Biochemist: A phenylalanine on a strand of the bacterial toxin RelG sits beside a patch of helical residues, and that is the site for this nanobody.

The target is: MAEYKVYFRESVEKDFSTIPKKDLQKILRRIAALPEDPRPQRHEKLTGQERYRIRQGRYRIVYSIQDKELTVWVVKVGHRKDIYR

The starting nanobody is: EVQLVESGGGLVQPGRSLTLSCAASGFLSDNYVYGWYRQAPGKQRELVAAIADGSTKYADSVKGRFTISRDNAKNSIYLQMNSLRPEDTALYYCAKSILFRSKGSYFWDLLYWGQGTQVTVSS

In silico complex, binder last:
Amino acid sequence: MAEYKVYFRESVEKDFSTIPKKDLQKILRRIAALPEDPRPQRHEKLTGQERYRIRQGRYRIVYSIQDKELTVWVVKVGHRKDIYR
Amino acid sequence: EVQLVESGGGLVQPGRSLTLSCAASGFLSDNYVYGWYRQAPGKQRELVAAIADGSTKYADSVKGRFTISRDNAKNSIYLQMNSLRPEDTALYYCAKSILFRSKGSYFWDLLYWGQGTQVTVSS
Repeated sequence: MAEYKVYFRESVEKDFSTIPKKDLQKILRRIAALPEDPRPQRHEKLTGQERYRIRQGRYRIVYSIQDKELTVWVVKVGHRKDIYR
Repeated sequence: EVQLVESGGGLVQPGRSLTLSCAASGFLSDNYVYGWYRQAPGKQRELVAAIADGSTKYADSVKGRFTISRDNAKNSIYLQMNSLRPEDTALYYCAKSILFRSKGSYFWDLLYWGQGTQVTVSS
């Protein structure tokens, strides 16, 4: 099976800068699993564009999948209370 | 979980060379930055060299003396250290972090690393 490549929107750098290092490492490990399984068992598909959401603790990871290009784009990472805004 | 195991450290005289090796327990992935970091007593851990997706980066203090490379067939990352100085004395770690593919940025937080291999440069 071909491995998906992971890309990050530039705005995600700002998202990461607000996250404590211990939580960020867990989030990065969760993201690192997406190349092998971009639609994990507990993913949520969001309406509109092909976007998906997974959870890591109190944080949410929003990403899109481009199956033909074998790519995953991480679009937003944030605390669940901030994403509900 | 992929483990990283460093080897090749030792005691050497100034001006000599060493090659450090880092064996991964699984295949190398294009979604990671592989790098060498070092930590001397009383100092913070610092990046020495990194390799990702065909690109390399070096700390200013080692440019022209150190070369990082990877061998996908052997699942290994190497650090060639030439013209060693006493200031290079440190515990050297192999590490990987997720590759941040946006406008050429590398992500600096480490996901996994080994236990380290000691390099001591002394007369």

Structural biologist: That residue is RelG's F8. Numbering runs sequentially along each chain, with no antibody scheme. Every structure and binding effect here is computed rather than measured. Each mutant carries edits to the nanobody and is compared with the parent, the best design so far.

Biochemist: Do F100→D, R101→Q and S102→P in CDR3 strengthen or weaken the complex?

Structural biologist: They are predicted to weaken it greatly. In the parent, F100 lies against RelG's F8 and F16, while R101 and S102 hydrogen-bond to the strand's backbone. The mutant has no reliable pose. Aspartate probably suits those rings poorly, and proline may distort the loop.

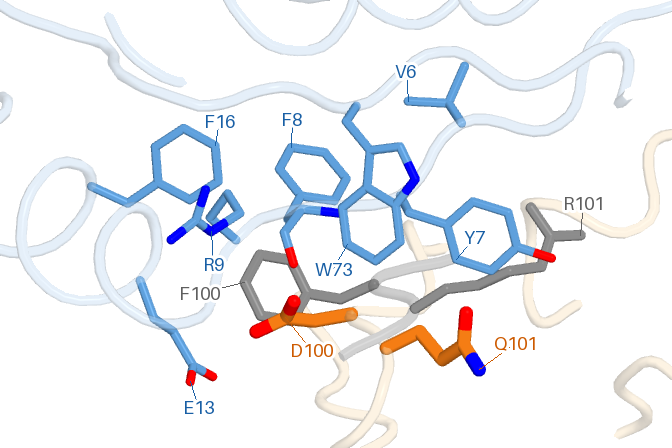
R101→Q and F100→D near RelG's V6, Y7, F8 and F16, with old side chains gray, new ones orange and target residues blue. In every panel, a dashed line is a polar contact in that particular model; some don't hold up in repeat predictions, and the text doesn't count them.

Biochemist: Do F107→Y and D109→G make it stickier?

Structural biologist: No, less sticky, by prediction. In the parent's CDR3, F107 has no steady contact and D109 only grazes RelG's L24 and L28. Those contacts explain little, and the mutant's placement is uncertain.

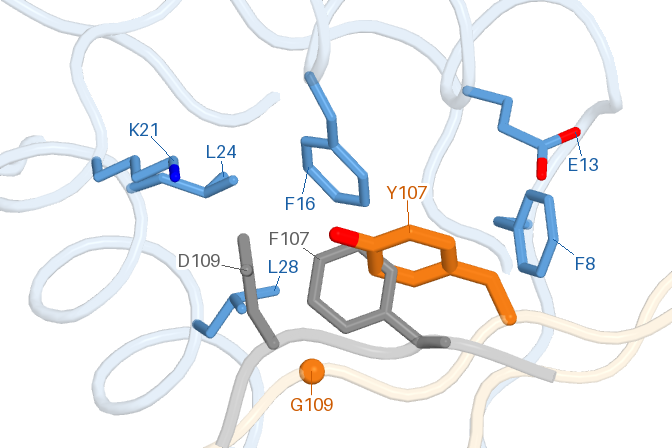
F107→Y and D109→G with RelG's E13, F16, L24 and L28.

Biochemist: True or false: R101→W with S102→K makes a weaker binder.

Structural biologist: True, far weaker in the model. The parent's R101 lies along RelG's K5 and Y7 and bonds to the backbone of V6 and F8; S102 also bonds to F8. No dependable pose emerges, perhaps because the replacements fit badly along the strand.

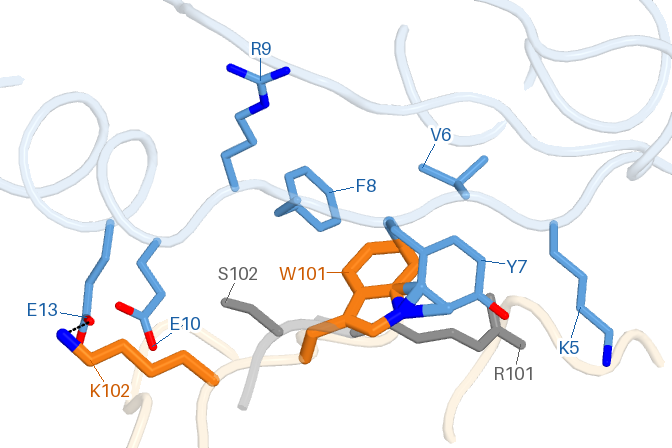
R101→W and S102→K beside RelG's K5, V6, Y7 and F8.

Biochemist: How do S29→V, S102→N and L111→P look for binding?

Structural biologist: Very poor; predicted binding deteriorates sharply. Valine cannot keep the hydrogen bond from CDR1's S29 to RelG's E3, and proline replaces a CDR3 leucine resting on RelG's L28. S102's bond may suffer too, but the new contacts are unresolved.

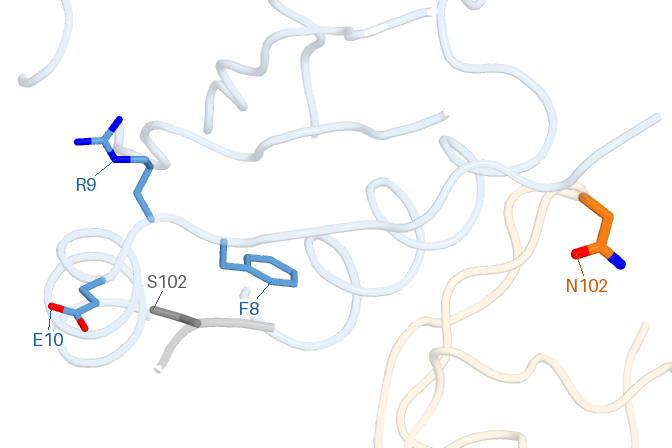
S102→N laid onto the parent's pose, near RelG's F8, R9 and E10.

Biochemist: Would I98→L, F100→L and D109→Y impair recognition?

Structural biologist: No, recognition is expected to improve greatly, and this mutant becomes the parent. Y109 packs against RelG's helical L24 and L28, which aspartate hardly reached. L98 keeps RelG's L28 and A32, L100 keeps F8, and the binder's L110 and L111 gain contacts with Q25 and R29. A ring plausibly suits those leucines better than a charge, though no edit is isolated.

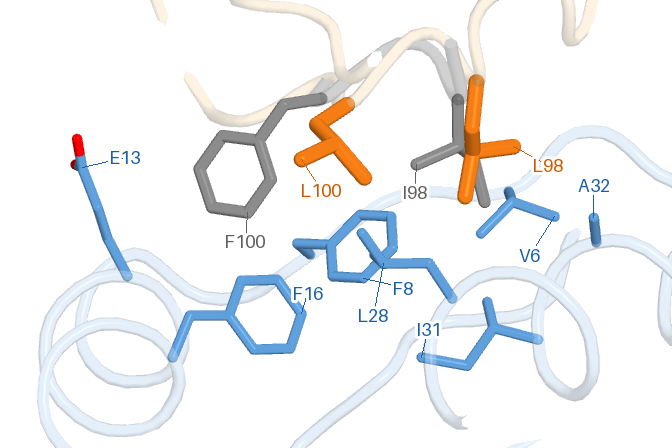
I98→L and F100→L among RelG's F8, F16, L28 and A32.

Biochemist: Pick the word for binding with N31→D and Y112→W: stronger or weaker?

Structural biologist: Weaker, by a large predicted margin. CDR1's N31 hydrogen-bonds to the backbone of RelG's Y4 and V6, and CDR3's Y112 leans on RelG's R29. The mutant cannot be placed reliably. Aspartate lacks asparagine's side-chain donor, which may matter, as may tryptophan's bulk.

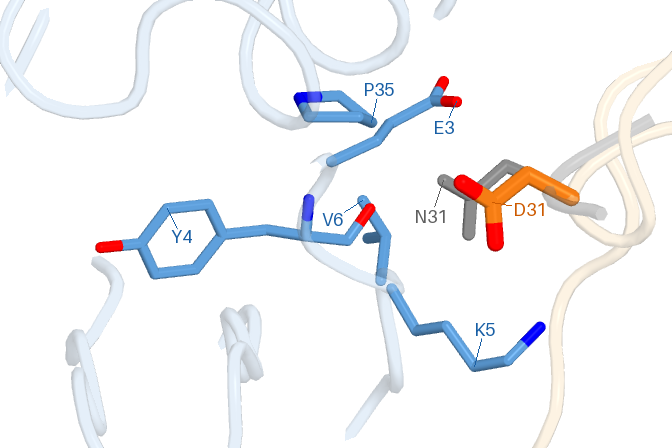
N31→D beside RelG's Y4, K5, V6 and P35.

Biochemist: Do Y32→F and F107→S strengthen or weaken the complex?

Structural biologist: They strengthen the modelled complex, and both carry forward. CDR1's F32 touches RelG's A32 as tyrosine did. S107 hydrogen-bonds to RelG's E13, where phenylalanine merely packed, although the binder's S102 loses its bond to F8. A hydroxyl may be the better partner for that carboxylate, but either edit could contribute.

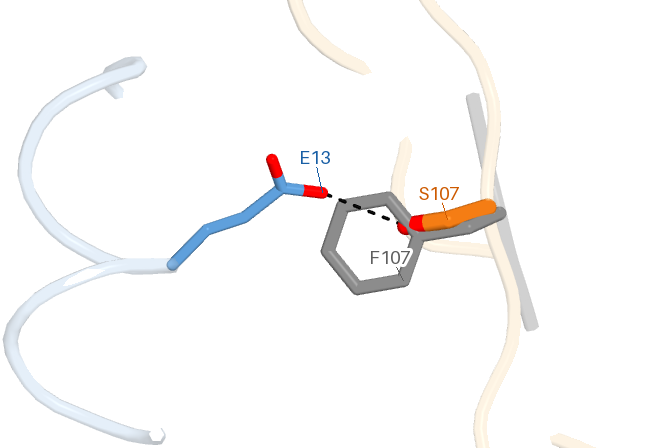
F107→S beside RelG's E13.

Biochemist: Is it stickier with N31→A and L99→G?

Structural biologist: No, it is predicted to be much less sticky. A31 still touches RelG's P35 but loses the bonds to Y4 and V6. CDR3's position 99 makes scant contact either way, yet glycine may loosen the loop: L98 shifts from RelG's L28 and A32 to F8, and R101 loses its bond to V6.

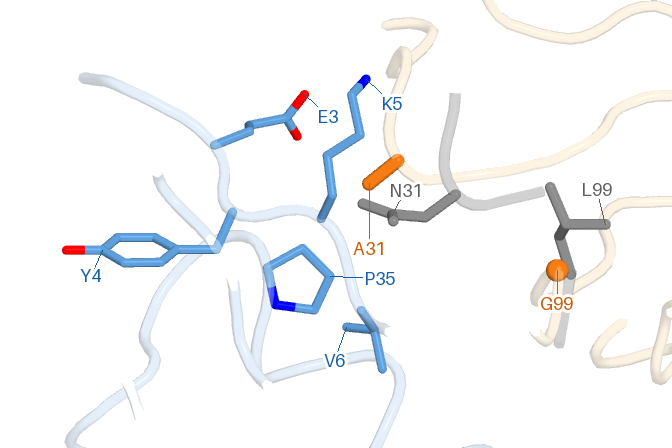
N31→A and L99→G near RelG's Y4, V6 and P35.

Biochemist: True or false: L98→I, L110→D and L111→F make a weaker binder.

Structural biologist: True, computed binding weakens. I98 touches RelG's F8 and L28 but leaves I31 and A32, D110 loses a backbone bond to RelG's Q25, and F111 additionally reaches A32. The binder's R101 loses its bonds to the strand, which may outweigh the added packing.

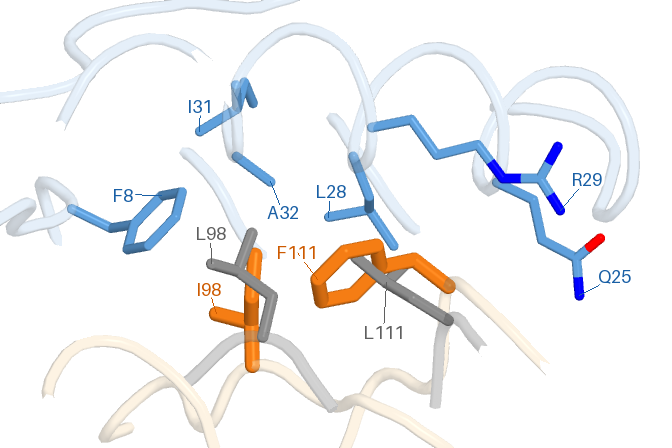
L111→F and L98→I among RelG's F8, L28, R29 and A32.

Biochemist: How do N31→F, L98→W and R101→D look?

Structural biologist: Poor; expected binding falls steeply. The N31 and R101 side chains that bond to RelG's backbone are gone, and tryptophan may crowd RelG's L28, I31 and A32, where leucine fitted. Without a trustworthy pose, I cannot divide the blame.

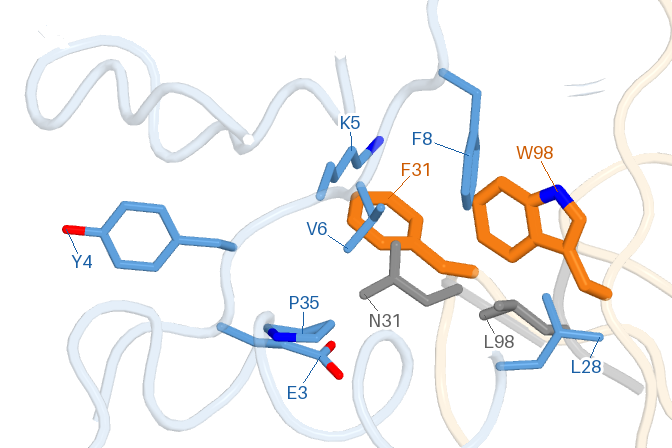
N31→F and L98→W laid onto the parent's pose, near RelG's Y4, V6, F8 and L28.

Biochemist: Would L98→I with K103→L impair recognition?

Structural biologist: No, predicted recognition improves, making this the parent. CDR3's K103 only brushed RelG's E10, whereas L103 nestles against F8, E10, E13 and F16. I98 retains RelG's L28 and A32. The binder's S102 gains W73, while S107 loses its bond to E13, and L100 and Y109 leave F16. Leucine covering the aromatic patch is a plausible cause, though the edits come together.

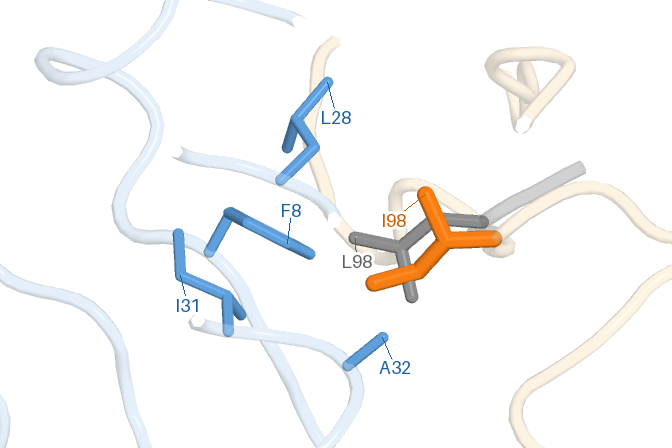
L98→I among RelG's F8, L28, I31 and A32.

Biochemist: Stronger or weaker with N31→D and L111→N?

Structural biologist: Much weaker, as modelled. N31's amide, which bonds to RelG's strand, becomes a carboxylate, and a polar side chain replaces the leucine against RelG's L28 and R29. Either could hurt, and no convincing pose remains.

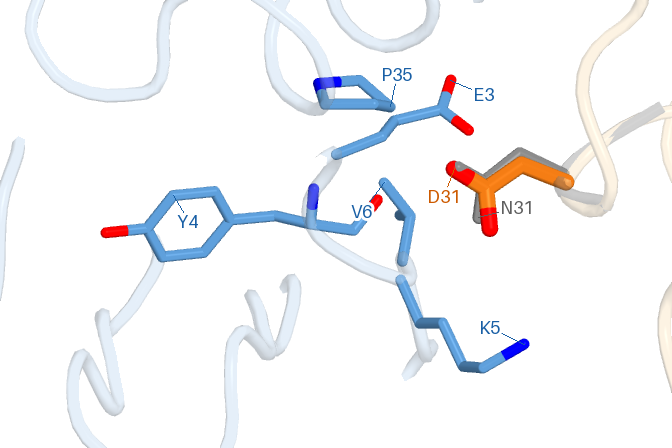
N31→D laid onto the parent's pose, beside RelG's Y4, K5 and V6.

Biochemist: Do S102→T and L103→V strengthen or weaken the complex?

Structural biologist: They weaken it in the prediction. T102 trades RelG's W73 for F8 and E13, while V103 only skims E10. Valine seems too short to cover RelG's F8 and F16 as leucine does.

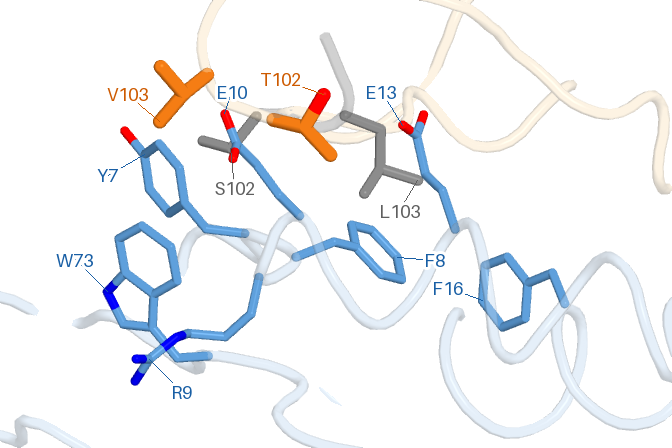
S102→T and L103→V near RelG's F8, E10, E13, F16 and W73.

Biochemist: Do L99→S, Y109→L and L111→T make it stickier?

Structural biologist: No, far less sticky, by computation. The parent's Y109 and L111 together cover RelG's L24, Q25, L28 and R29, while L99 hardly meets F8. Smaller side chains probably cover that helix less well, but the mutant's pose is uncertain.

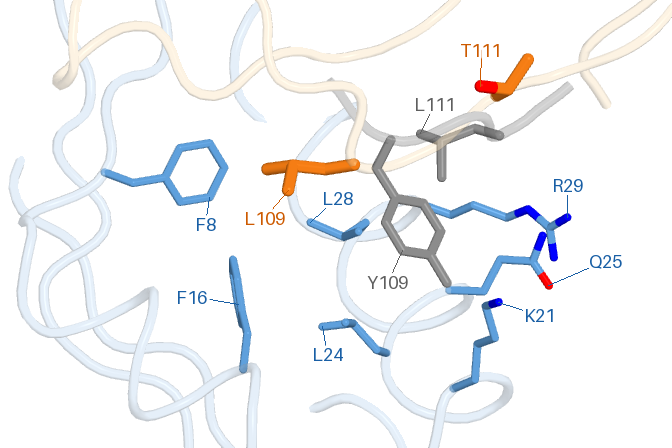
Y109→L and L111→T along RelG's L24, Q25, L28 and R29.

Biochemist: True or false: L103→S with L111→I weakens binding.

Structural biologist: True, predicted binding drops. I111 keeps leucine's contacts with RelG's L28 and R29. S103 hydrogen-bonds to RelG's E10 but gives up F8, E13 and F16. The binder's I98 and L100 pick up those residues, apparently without compensating.

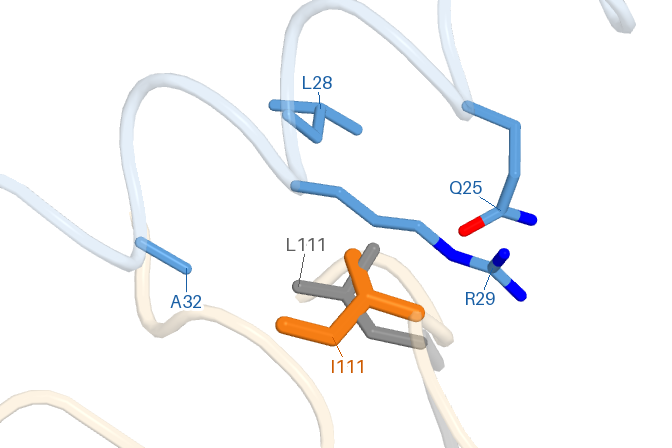
L111→I beside RelG's Q25, L28, R29 and A32.

Biochemist: How do S29→N, N31→H and L99→W look?

Structural biologist: Poor; modelled binding deteriorates badly. The parent's S29 bonds to RelG's E3 and its N31 to the backbone of Y4 and V6, while L99 makes little contact. Larger residues may spoil that geometry, though there is no credible pose to confirm it.

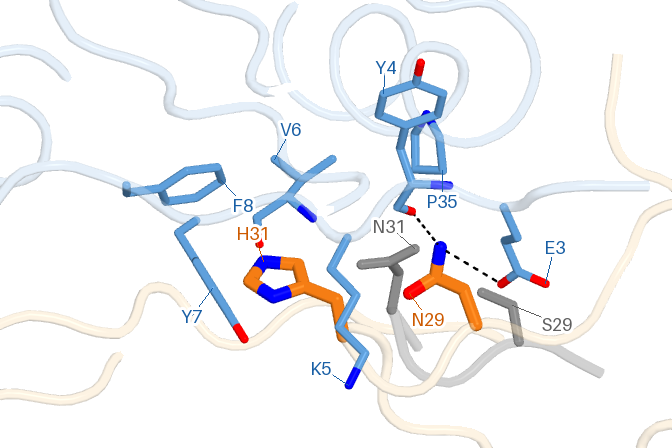
N31→H and S29→N near RelG's E3, Y4, K5 and V6.

Biochemist: Which design ranks highest overall?

Structural biologist: The one carrying Y32→F, F100→L, K103→L, F107→S and D109→Y, with position 98 back at isoleucine. It is predicted to bind far better than the start, and its interface is confidently modelled.

Its sequence is: EVQLVESGGGLVQPGRSLTLSCAASGFLSDNFVYGWYRQAPGKQRELVAAIADGSTKYADSVKGRFTISRDNAKNSIYLQMNSLRPEDTALYYCAKSILLRSLGSYSWYLLYWGQGTQVTVSS

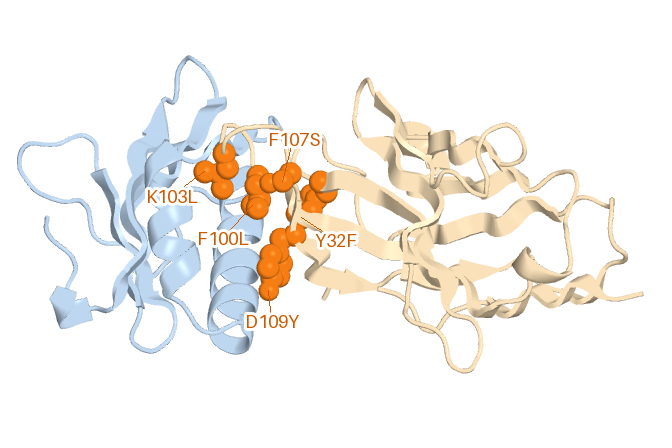
The final complex, with RelG pale blue, the nanobody pale orange and side chains that differ from the start as orange spheres.

Biochemist: So what does RelG want from a binder?

Structural biologist: The predictions favor hydrogen bonds along its strand and nonpolar cover beside it. The binder's N31 and R101 hold the backbone of RelG's Y4, V6 and F8, with S29 bonding to E3. Leucines at 100 and 103 cover RelG's F8, the latter also reaching F16. Against the helix around RelG's L28, the favored side chains are isoleucine or leucine at 98, tyrosine at 109 and leucine at 111.

They disfavor mutants that replace N31 or R101, shorten L103, put polar residues at 111, or introduce proline, glycine or aspartate into CDR3. Every mutant combines edits, so each single-position preference remains an inference.